Designing a small binder for a deazaflavin-dependent oxidoreductase

An exposed strand and a patch of charged loops pose different chemical problems. The strand offers backbone hydrogen bonds to a partner that lines up with it, while the loops offer polar groups that are already comfortable in water. This site, on a deazaflavin-dependent oxidoreductase of the nitroreductase family from Actinomycetes, has both, along with some greasy side chains. All the structures and binding effects here come from computation, and none has been measured.

The target sequence: MGKIDFLAYNKPIIEEFRANNGVVGGDYEGKPLALITTKGAKSGKDRVSPVSYINDGDRVVIAATNAGLDYHPQWFNNLQANPVLTVEVLGERYEARATELEGEERTRLWADLVASNKLLGRYESKTTRRIPVLVLERTVTSERRTA

The starting binder, a 93-residue miniprotein: DDDEEDLILLKDMFIAIAQIIYDIEDDLDDDDIKKLFNKLEKALKEFIKLDLKEKGLKDETKKITIEIERVSSKKIRIKITVGNFEMEFTFVF

The predicted pose of the binder on its target:
């Protein structure tokens, strides 16, 4: 009988990310990676999820590909309940608000995500689910104006 | 090449399934968890069926067995059998 075994650990990926300014080797070599922390829709518990991303100016763009499953990732459901999240990219950590993109902007930025990581196109081909694409914008905490 | 990429896609699918279970289980009772496992098993089975059909192995799609098991509070195991071939994925939180 032929057999293949995998063993994967979420915690070491997150630990490497945080210890190495957002860079994770191995299977993630050369892939832009972000960590997002969402609050569980019911429990309110923090949930950390590694996701592929691109930059669009000062915005981070992600997609709920869920590896091609016909179900949304739970972090997307969490963001529907509470669109405020923590984003970690390249050693930077900040609060952001997620907005789902529509129309031509969604189409353009999805294409950019796939150009950055071709596997996203393979995930899309495995599902009939319309994949949400979201922009993450930093929460404005203060503003200095007048002098 | 394509075979290496297909394995990566499959690993990514396993990780996604494990992540869903981990993220939602505190919000579900035992009956709802069982329903979730059944739904995830079905989704994974369909994914594998499509892959087998693309490789010209349609007859093997009837020999797929999938088991998703919570081994411990922080460990999920997914076992896939296709005929005489077996794949096991273990994810530790």
């Amino acid at each position: 009988m032929g057999k293949i075994d995998f063993l994967a650990y979420n915690k070491p990926i997150i630990e490497e990310f945080r210890a190495n300014n957002g860079v994770v080797g191995g299977d993630y070599e050369g892939k832009p990676l972000a960590l997002i922390t969402t609050k569980g829709a019911k429990s309110g518990k923090d949930r950390v999820s590694p996701v592929s991303y691109i930059n669009d100016g000062d915005r981070v763009v992600i997609a709920a590909t869920n590896a091609g499953l016909d179900y949304h990732p739970q972090w997307f459901n969490n963001l529907q309940a509470n669109p405020v999240l923590t984003v970690e990219v390249l050693g930077e950590r900040y609060e952001a608000r997620a907005t789902e993109l529509e129309g031509e902007e969604r189409t353009r930025l999805w294409a950019d995500l796939v150009a950055s990581n071709k596997l996203l196109g393979r995930y899309e081909s495995k599902t009939t689910r319309r994949i949400p694409v979201l922009v993450l914008e930093r929460t404005v905490t203060s503003e200095r104006r007048t002098a | 090449d394509d075979d290496e990429e297909d394995l990566i896609l499959l690993k990514d699918m396993f990780i996604a399934i494990a992540q869903i279970i981990y993220d939602i289980e505190d919000d579900l009772d035992d009956d709802d968890i069982k329903k979730l496992f059944n739904k995830l098993e079905k989704a994974l089975k369909e994914f594998i069926k499509l892959d087998l059909k693309e490789k010209g192995l349609k007859d093997e799609t009837k020999k797929i067995t999938i088991e998703i098991e919570r081994v411990s509070s922080k460990k999920i195991r997914i076992k896939i059998t296709v005929g005489n071939f077996e794949m096991e994925f273990t994810f530790v939180f």

The binder's third strand pairs with the target's N-terminal strand, while its first two helices lie against nearby loops and helices. Each variant makes a few swaps in the binder and is compared with the baseline, the best design so far.

The first variant combines A16G in the first helix with M87L in the third strand. A16 rests against the target's N66, and M87 against its I4. Predicted binding is sharply reduced, and no reliable pose emerges. Glycine may loosen the helix and leucine may fit the strand poorly, but the two effects cannot be separated.

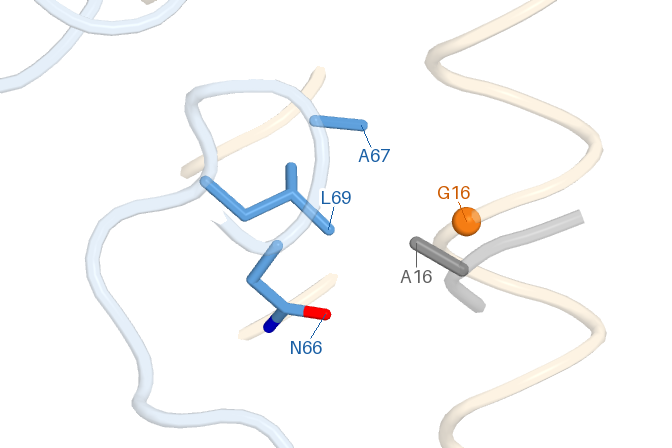
The A16G swap near the target's N66, A67 and L69, with the old side chain gray, the new one orange and target residues blue. Dashes in these pictures mark polar contacts in a single prediction; the text goes by what most predictions agree on, which may be fewer bonds.

Next come K11V and F89M. The binder's K11 lies against the target's F6 and forms a salt bridge with the target's D27, while F89 touches the target's F6 and A8. The pair is predicted to be harmful, leaving the binder's position uncertain. Losing a charge pair and an aromatic ring around the same target phenylalanine could explain it.

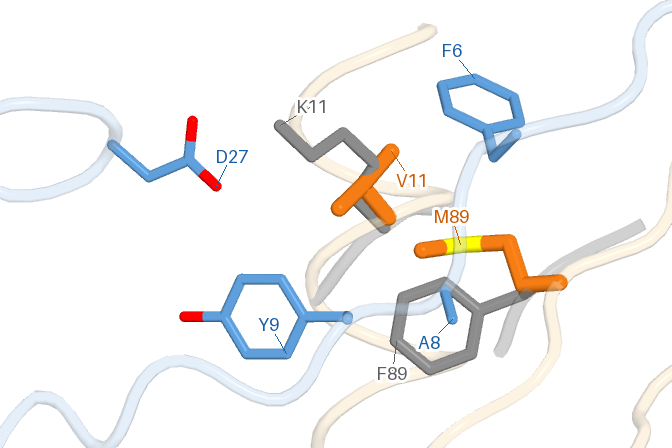
F89M and K11V with the target's F6, A8, Y9 and D27.

D12V and E54Q alter a hydrogen bond donor's partner and a charge pair: D12 bonds to the target's Y123, and E54 pairs with its K126. Predicted binding is reduced, with no dependable complex to inspect. Valine cannot accept the tyrosine's hydrogen bond and glutamine has no charge, so either loss may matter.

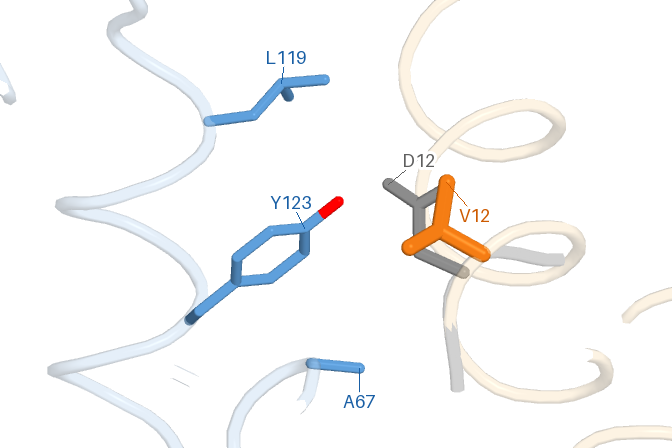
D12V beside the target's A67, L119 and Y123.

L9V, I17Q and D27H all fall in the first helix. L9 nestles among the target's L119, R122 and Y123, I17 touches its L69, and the binder's D27 meets its K42 and the backbone of S43. This set is predicted to be very harmful. The pose is unresolved, though shortening one greasy contact and making another polar are plausible costs.

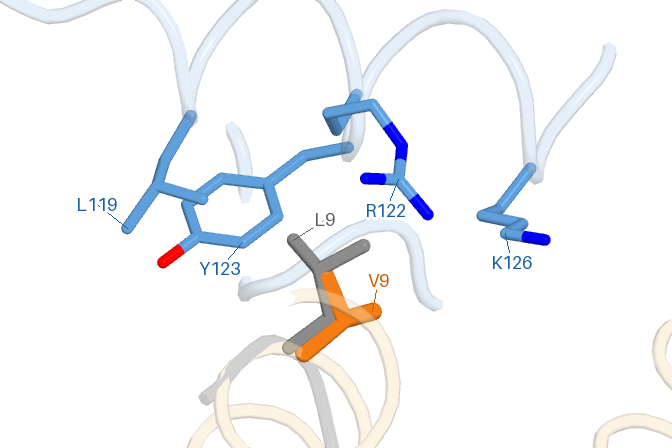
L9V among the target's L119, R122, Y123 and K126.

Another variant carries F14Y, D26N and E88P. F14 has no steady partner, D26 forms salt bridges with the target's K45 and R47, and E88 pairs with its K3 while bonding to the backbone of I4 and F6. Predicted binding is greatly reduced, and the binder finds no convincing placement. Proline is a natural suspect, since it lacks the backbone NH used in strand pairing, but D26N also removes a charge.

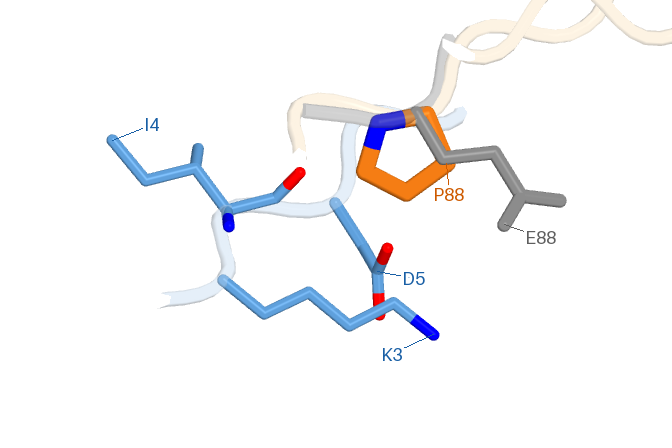
E88P by the target's K3, I4 and D5, with the variant laid onto the earlier pose.

K11D reverses the charge facing the target's D27, and F85W enlarges a ring that sits on the target's G2 and I4. Together they are predicted to be strongly harmful. With no trustworthy pose, repulsion between the aspartates and crowding by tryptophan both remain possibilities.

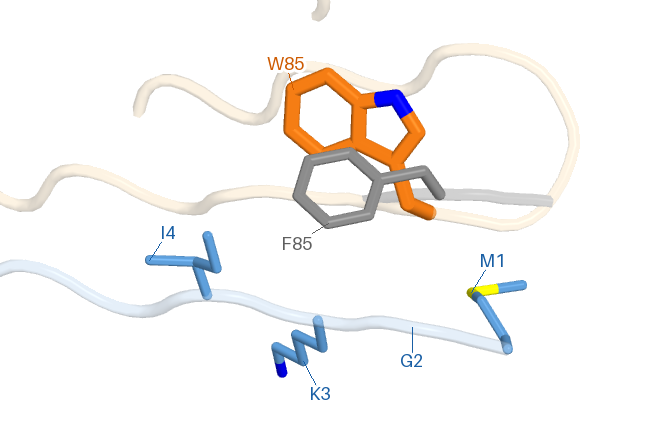
F85W by the target's M1, G2, K3 and I4, with the variant laid onto the earlier pose.

F14Y returns, now with Q19L and F91Y. F14 makes no lasting contact, Q19 grazes the target's N10 and V48, and F91 lies along its A8, Y9 and N10. Predicted binding is heavily reduced, and the arrangement of the complex is unclear. The added hydroxyls may be awkward to bury, though the contacts do not settle the cause.

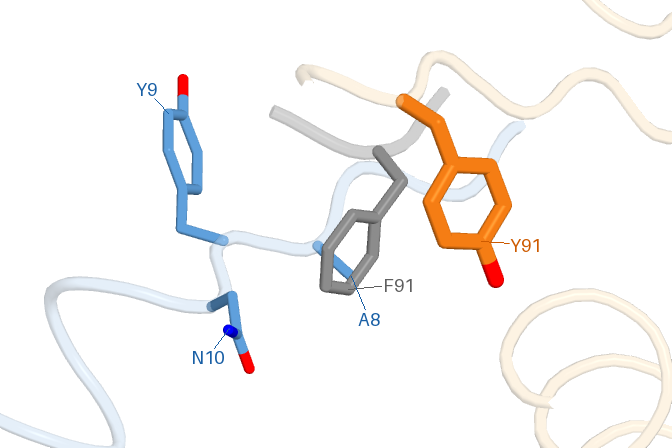
F91Y near the target's A8, Y9 and N10, with the variant laid onto the earlier pose.

D27E, F85Q and V92T span both ends of the interface. The binder's D27 touches the target's K42 and S43, F85 covers its G2 and I4, and V92 bonds to the backbone of its A8 and N10. The combination is predicted to be harmful. E27 and Q85 have no steady partners, and T92 only brushes the target. The binder's F89 now meets the target's I4 and F91 meets F6, suggesting that the strand has slipped out of register.

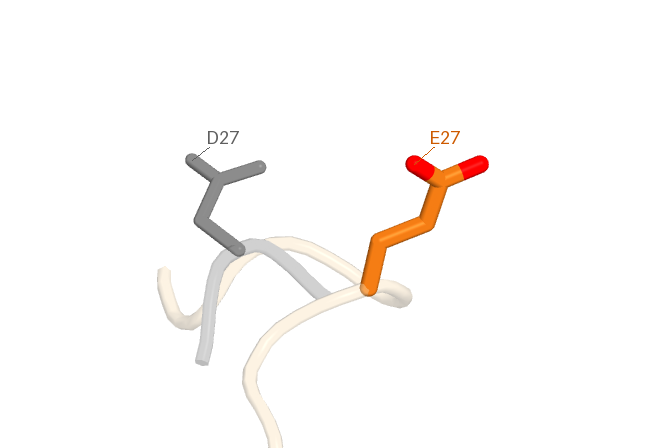
D27E with the old binder laid onto the new pose, where no target residue is close enough to draw.

E5M and F14H change the first helix, where E5 touches the target's L119 and pairs with its R122, and F14 has no regular contact. Predicted binding is reduced by a wide margin. No credible pose results; the lost salt bridge may contribute, or histidine may disturb the binder's own packing.

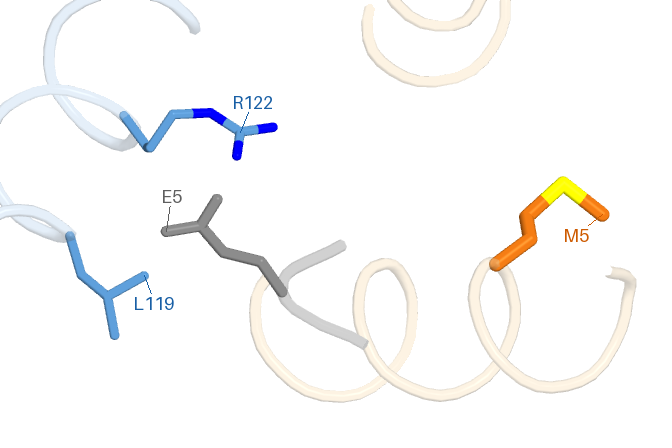
E5M near the target's L119 and R122, with the variant laid onto the earlier pose.

I24L is paired with D27E at the end of the first helix. I24 rests on the target's Q74, and the binder's D27 on its K42 and S43. Predicted binding is improved, and both swaps enter the baseline. L24 keeps the Q74 contact. E27 bonds to the target's K42 and S43 backbone and the S43 side chain, and forms a salt bridge with R47, which the binder's D26 gives up. Glutamate's extra reach seems to suit this loop, though it did not engage alongside F85Q and V92T, and L24 may share the credit.

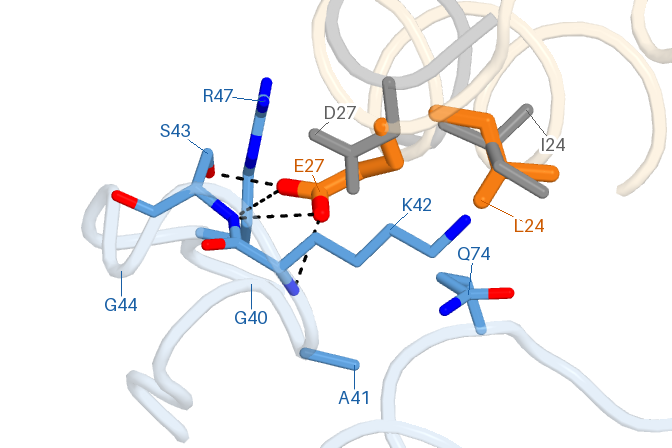
D27E and I24L with the target's G40 to G44 loop, R47 and Q74.

T65S changes a first-strand residue with no steady target contact. It comes with E88I, where the glutamate bonds to the backbone of the target's I4 and F6 and sits near the like-charged D5. The pair is predicted to be harmless but brings no clear gain, so the baseline stands. I88 keeps the backbone bonds, suggesting that these matter more here than charge.

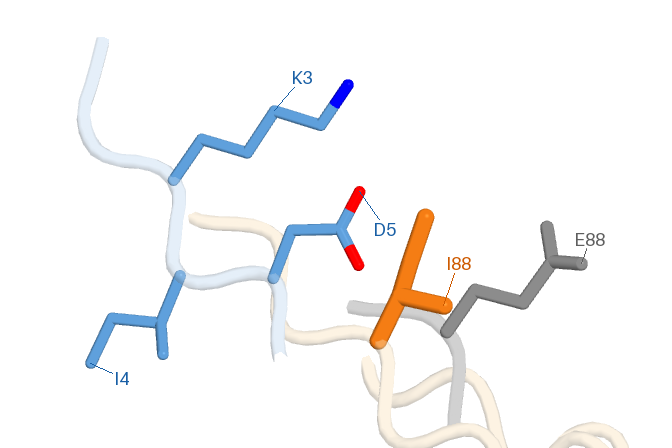
E88I alongside the target's K3, I4 and D5.

The next swaps are I15T, I20M and F47K. I15 has no steady partner, I20 touches the target's Y71, and F47, in the second helix, leans on its K126. The trio is predicted to be helpful and is carried forward. T15 and M20 make only glancing contacts, but K47 forms a salt bridge with the target's D70 and bonds to the backbone of G68 and K126. A lysine among these oxygens is the likeliest benefit, even though the binder's E54 loses its salt bridge and D23 a backbone bond.

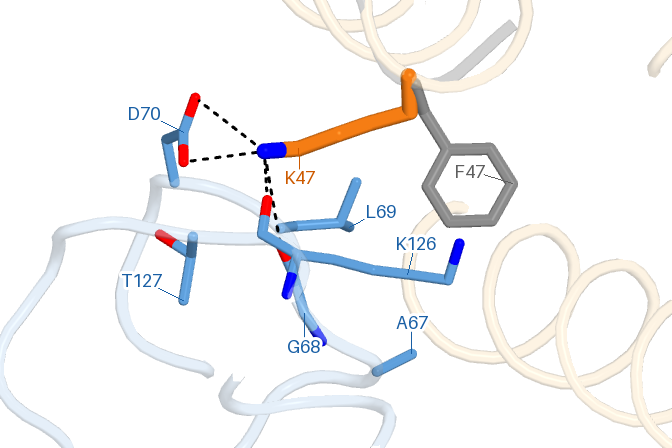
F47K between the target's A67 to D70 loop and its K126 and T127.

F14V and F91V each trade a ring for a small branched side chain. F14 still lacks a stable contact, and F91 now only skims the target's A8. Predicted binding is improved, and the baseline takes both. V91 settles against A8 and the binder's L7 meets the target's F6, while K47 loses its bond to the target's G68. Valine's liking for strands may help at 91. V14 has no steady target contact, so any effect there is probably indirect.

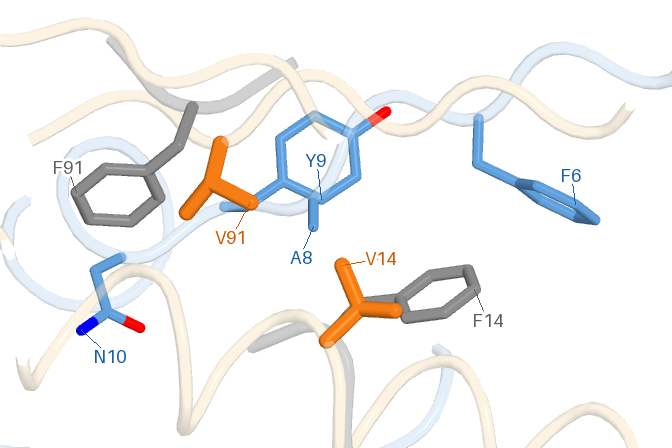
F91V and F14V with the target's F6, A8, Y9 and N10.

D2K and K62D reverse charges in the first and third helices, at positions without lasting target contacts. Predicted binding is essentially unchanged, and neither is kept. The new residues also stay clear of the target, which probably explains the indifference.

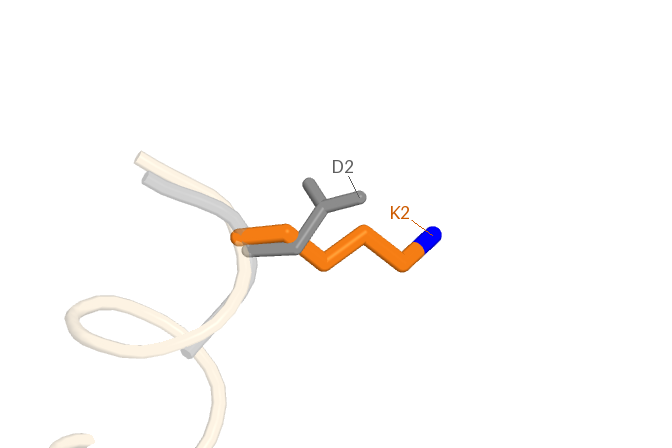
D2K, with no target residue near enough to draw.

M13Q replaces a methionine that lies on the target's L69, while K55N changes a second-helix residue with no steady partner. The variant is predicted to be very harmful. Q13 still touches L69 and adds a hydrogen bond to the target's A67 backbone, but the binder's L7, L9 and M20 each lose a packing contact. The new bond may be poor compensation for a looser helix.

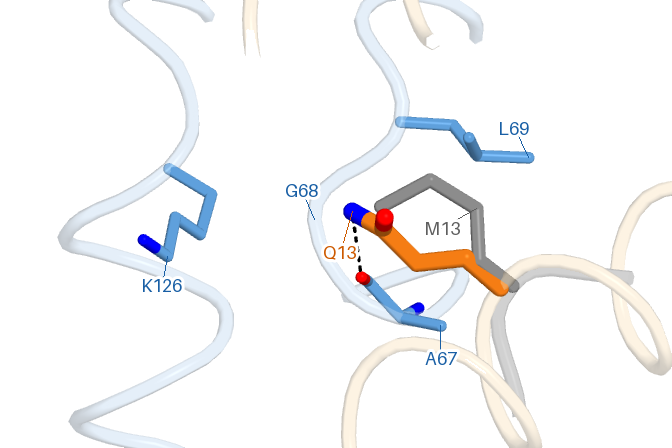
M13Q near the target's A67, G68, L69 and K126.

M13Q appears again with K75E and V92T. M13 covers the target's L69, K75 in the second strand has no regular contact, and V92 bonds to the backbone of the target's A8, N10 and K11. Predicted binding is reduced. Q13 bonds to the target's A67 but leaves L69, and T92 keeps only the K11 bond. Both glutamine variants fare poorly, hinting that position 13 prefers a greasy side chain, although the frayed strand may also count.

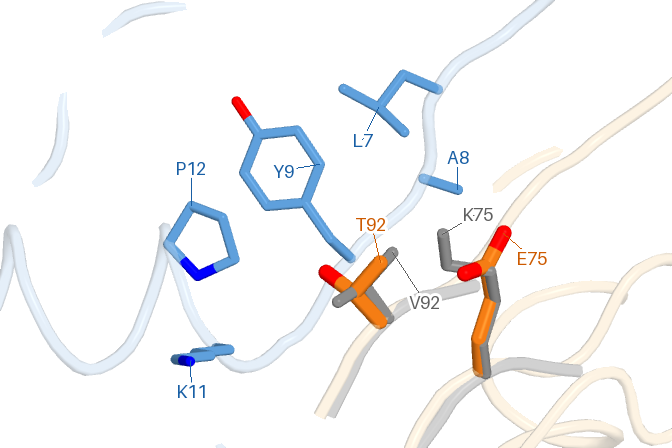
V92T and K75E with the target's L7, A8, Y9, K11 and P12.

E5M, D23N and F89L touch separate patches: E5 meets the target's L119 and R122, D23 its R47 and Q74, and F89 its F6. These swaps are predicted to be harmful. L89 holds on to F6, but M5 loses its partners and N23 retains only Q74. Removing acids beside target arginines probably costs more than new helix contacts with the target's Y9 return.

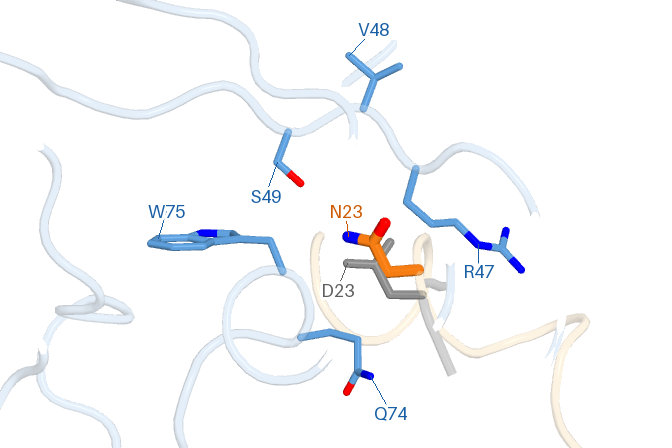
D23N near the target's R47, V48, S49, Q74 and W75.

D6W, E27F and E86L make acidic positions hydrophobic. D6 pairs with the target's R122, E27 bonds to its A41 to S43 loop, and E86 to the backbone of its G2 and I4. Predicted binding is reduced. W6 finds no steady partner, F27 touches the loop without hydrogen bonding, and L86 loses the G2 bond. Greasy bulk seems a poor substitute for these polar interactions.

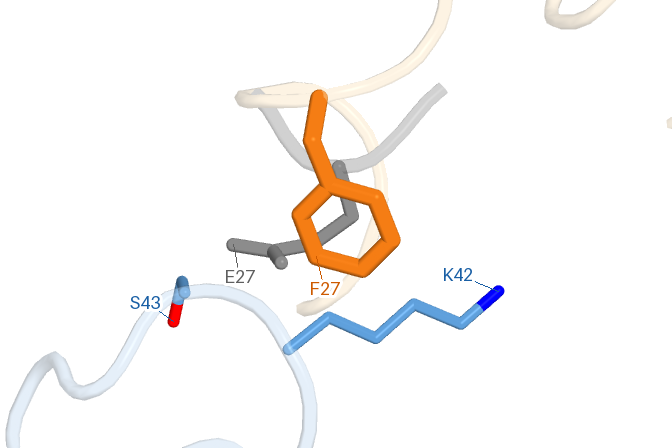
E27F by the target's K42 and S43, with the old binder laid onto the new pose.

The best design overall carries F14V, I15T, I20M, I24L, D27E, F47K and F91V. Its predicted binding is greatly improved over the start, and its interface is modelled with confidence.

The final sequence: DDDEEDLILLKDMVTAIAQMIYDLEDELDDDDIKKLFNKLEKALKEKIKLDLKEKGLKDETKKITIEIERVSSKKIRIKITVGNFEMEFTVVF

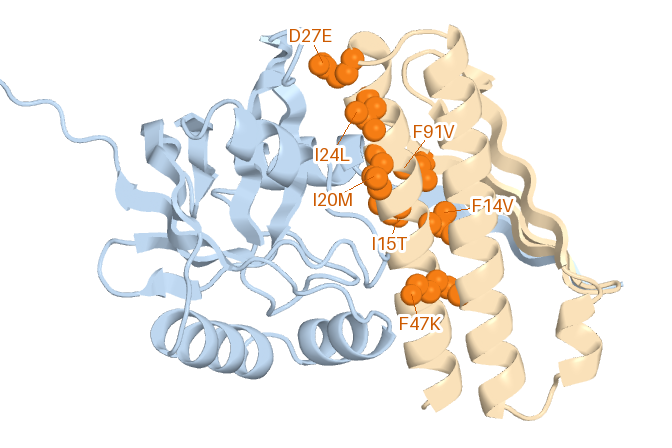
The final complex, with the target pale blue, the binder pale orange and the changed side chains as orange spheres.

The predictions favor a binder whose strand stays in register with the target's N-terminal strand, through backbone bonds at binder positions 86, 88, 90 and 92. Hydrophobic residues line it: phenylalanine at 85 and 89, and valine at 91 and 92. Position 88 accepts glutamate or isoleucine.

On the helices, the predictions favor acids at binder positions 5 and 6 for the target's R122, at 12 for its Y123, and at 23 and 26 near its R47 and K45. Glutamate at 27 reaches the target's A41 to S43 loop, and lysines at 11 and 47 meet its D27 and D70. Greasy side chains at 9, 13, 17 and 20 cover the target's Y123, L69 and Y71.

The swaps to be wary of are proline in the pairing strand, glycine in the contact helix, polar residues at 13, 85 or 92, and anything that removes the charge pairs with the target's R122 or D27. Because every swap was tested in company, these are preferences inferred from groups of changes.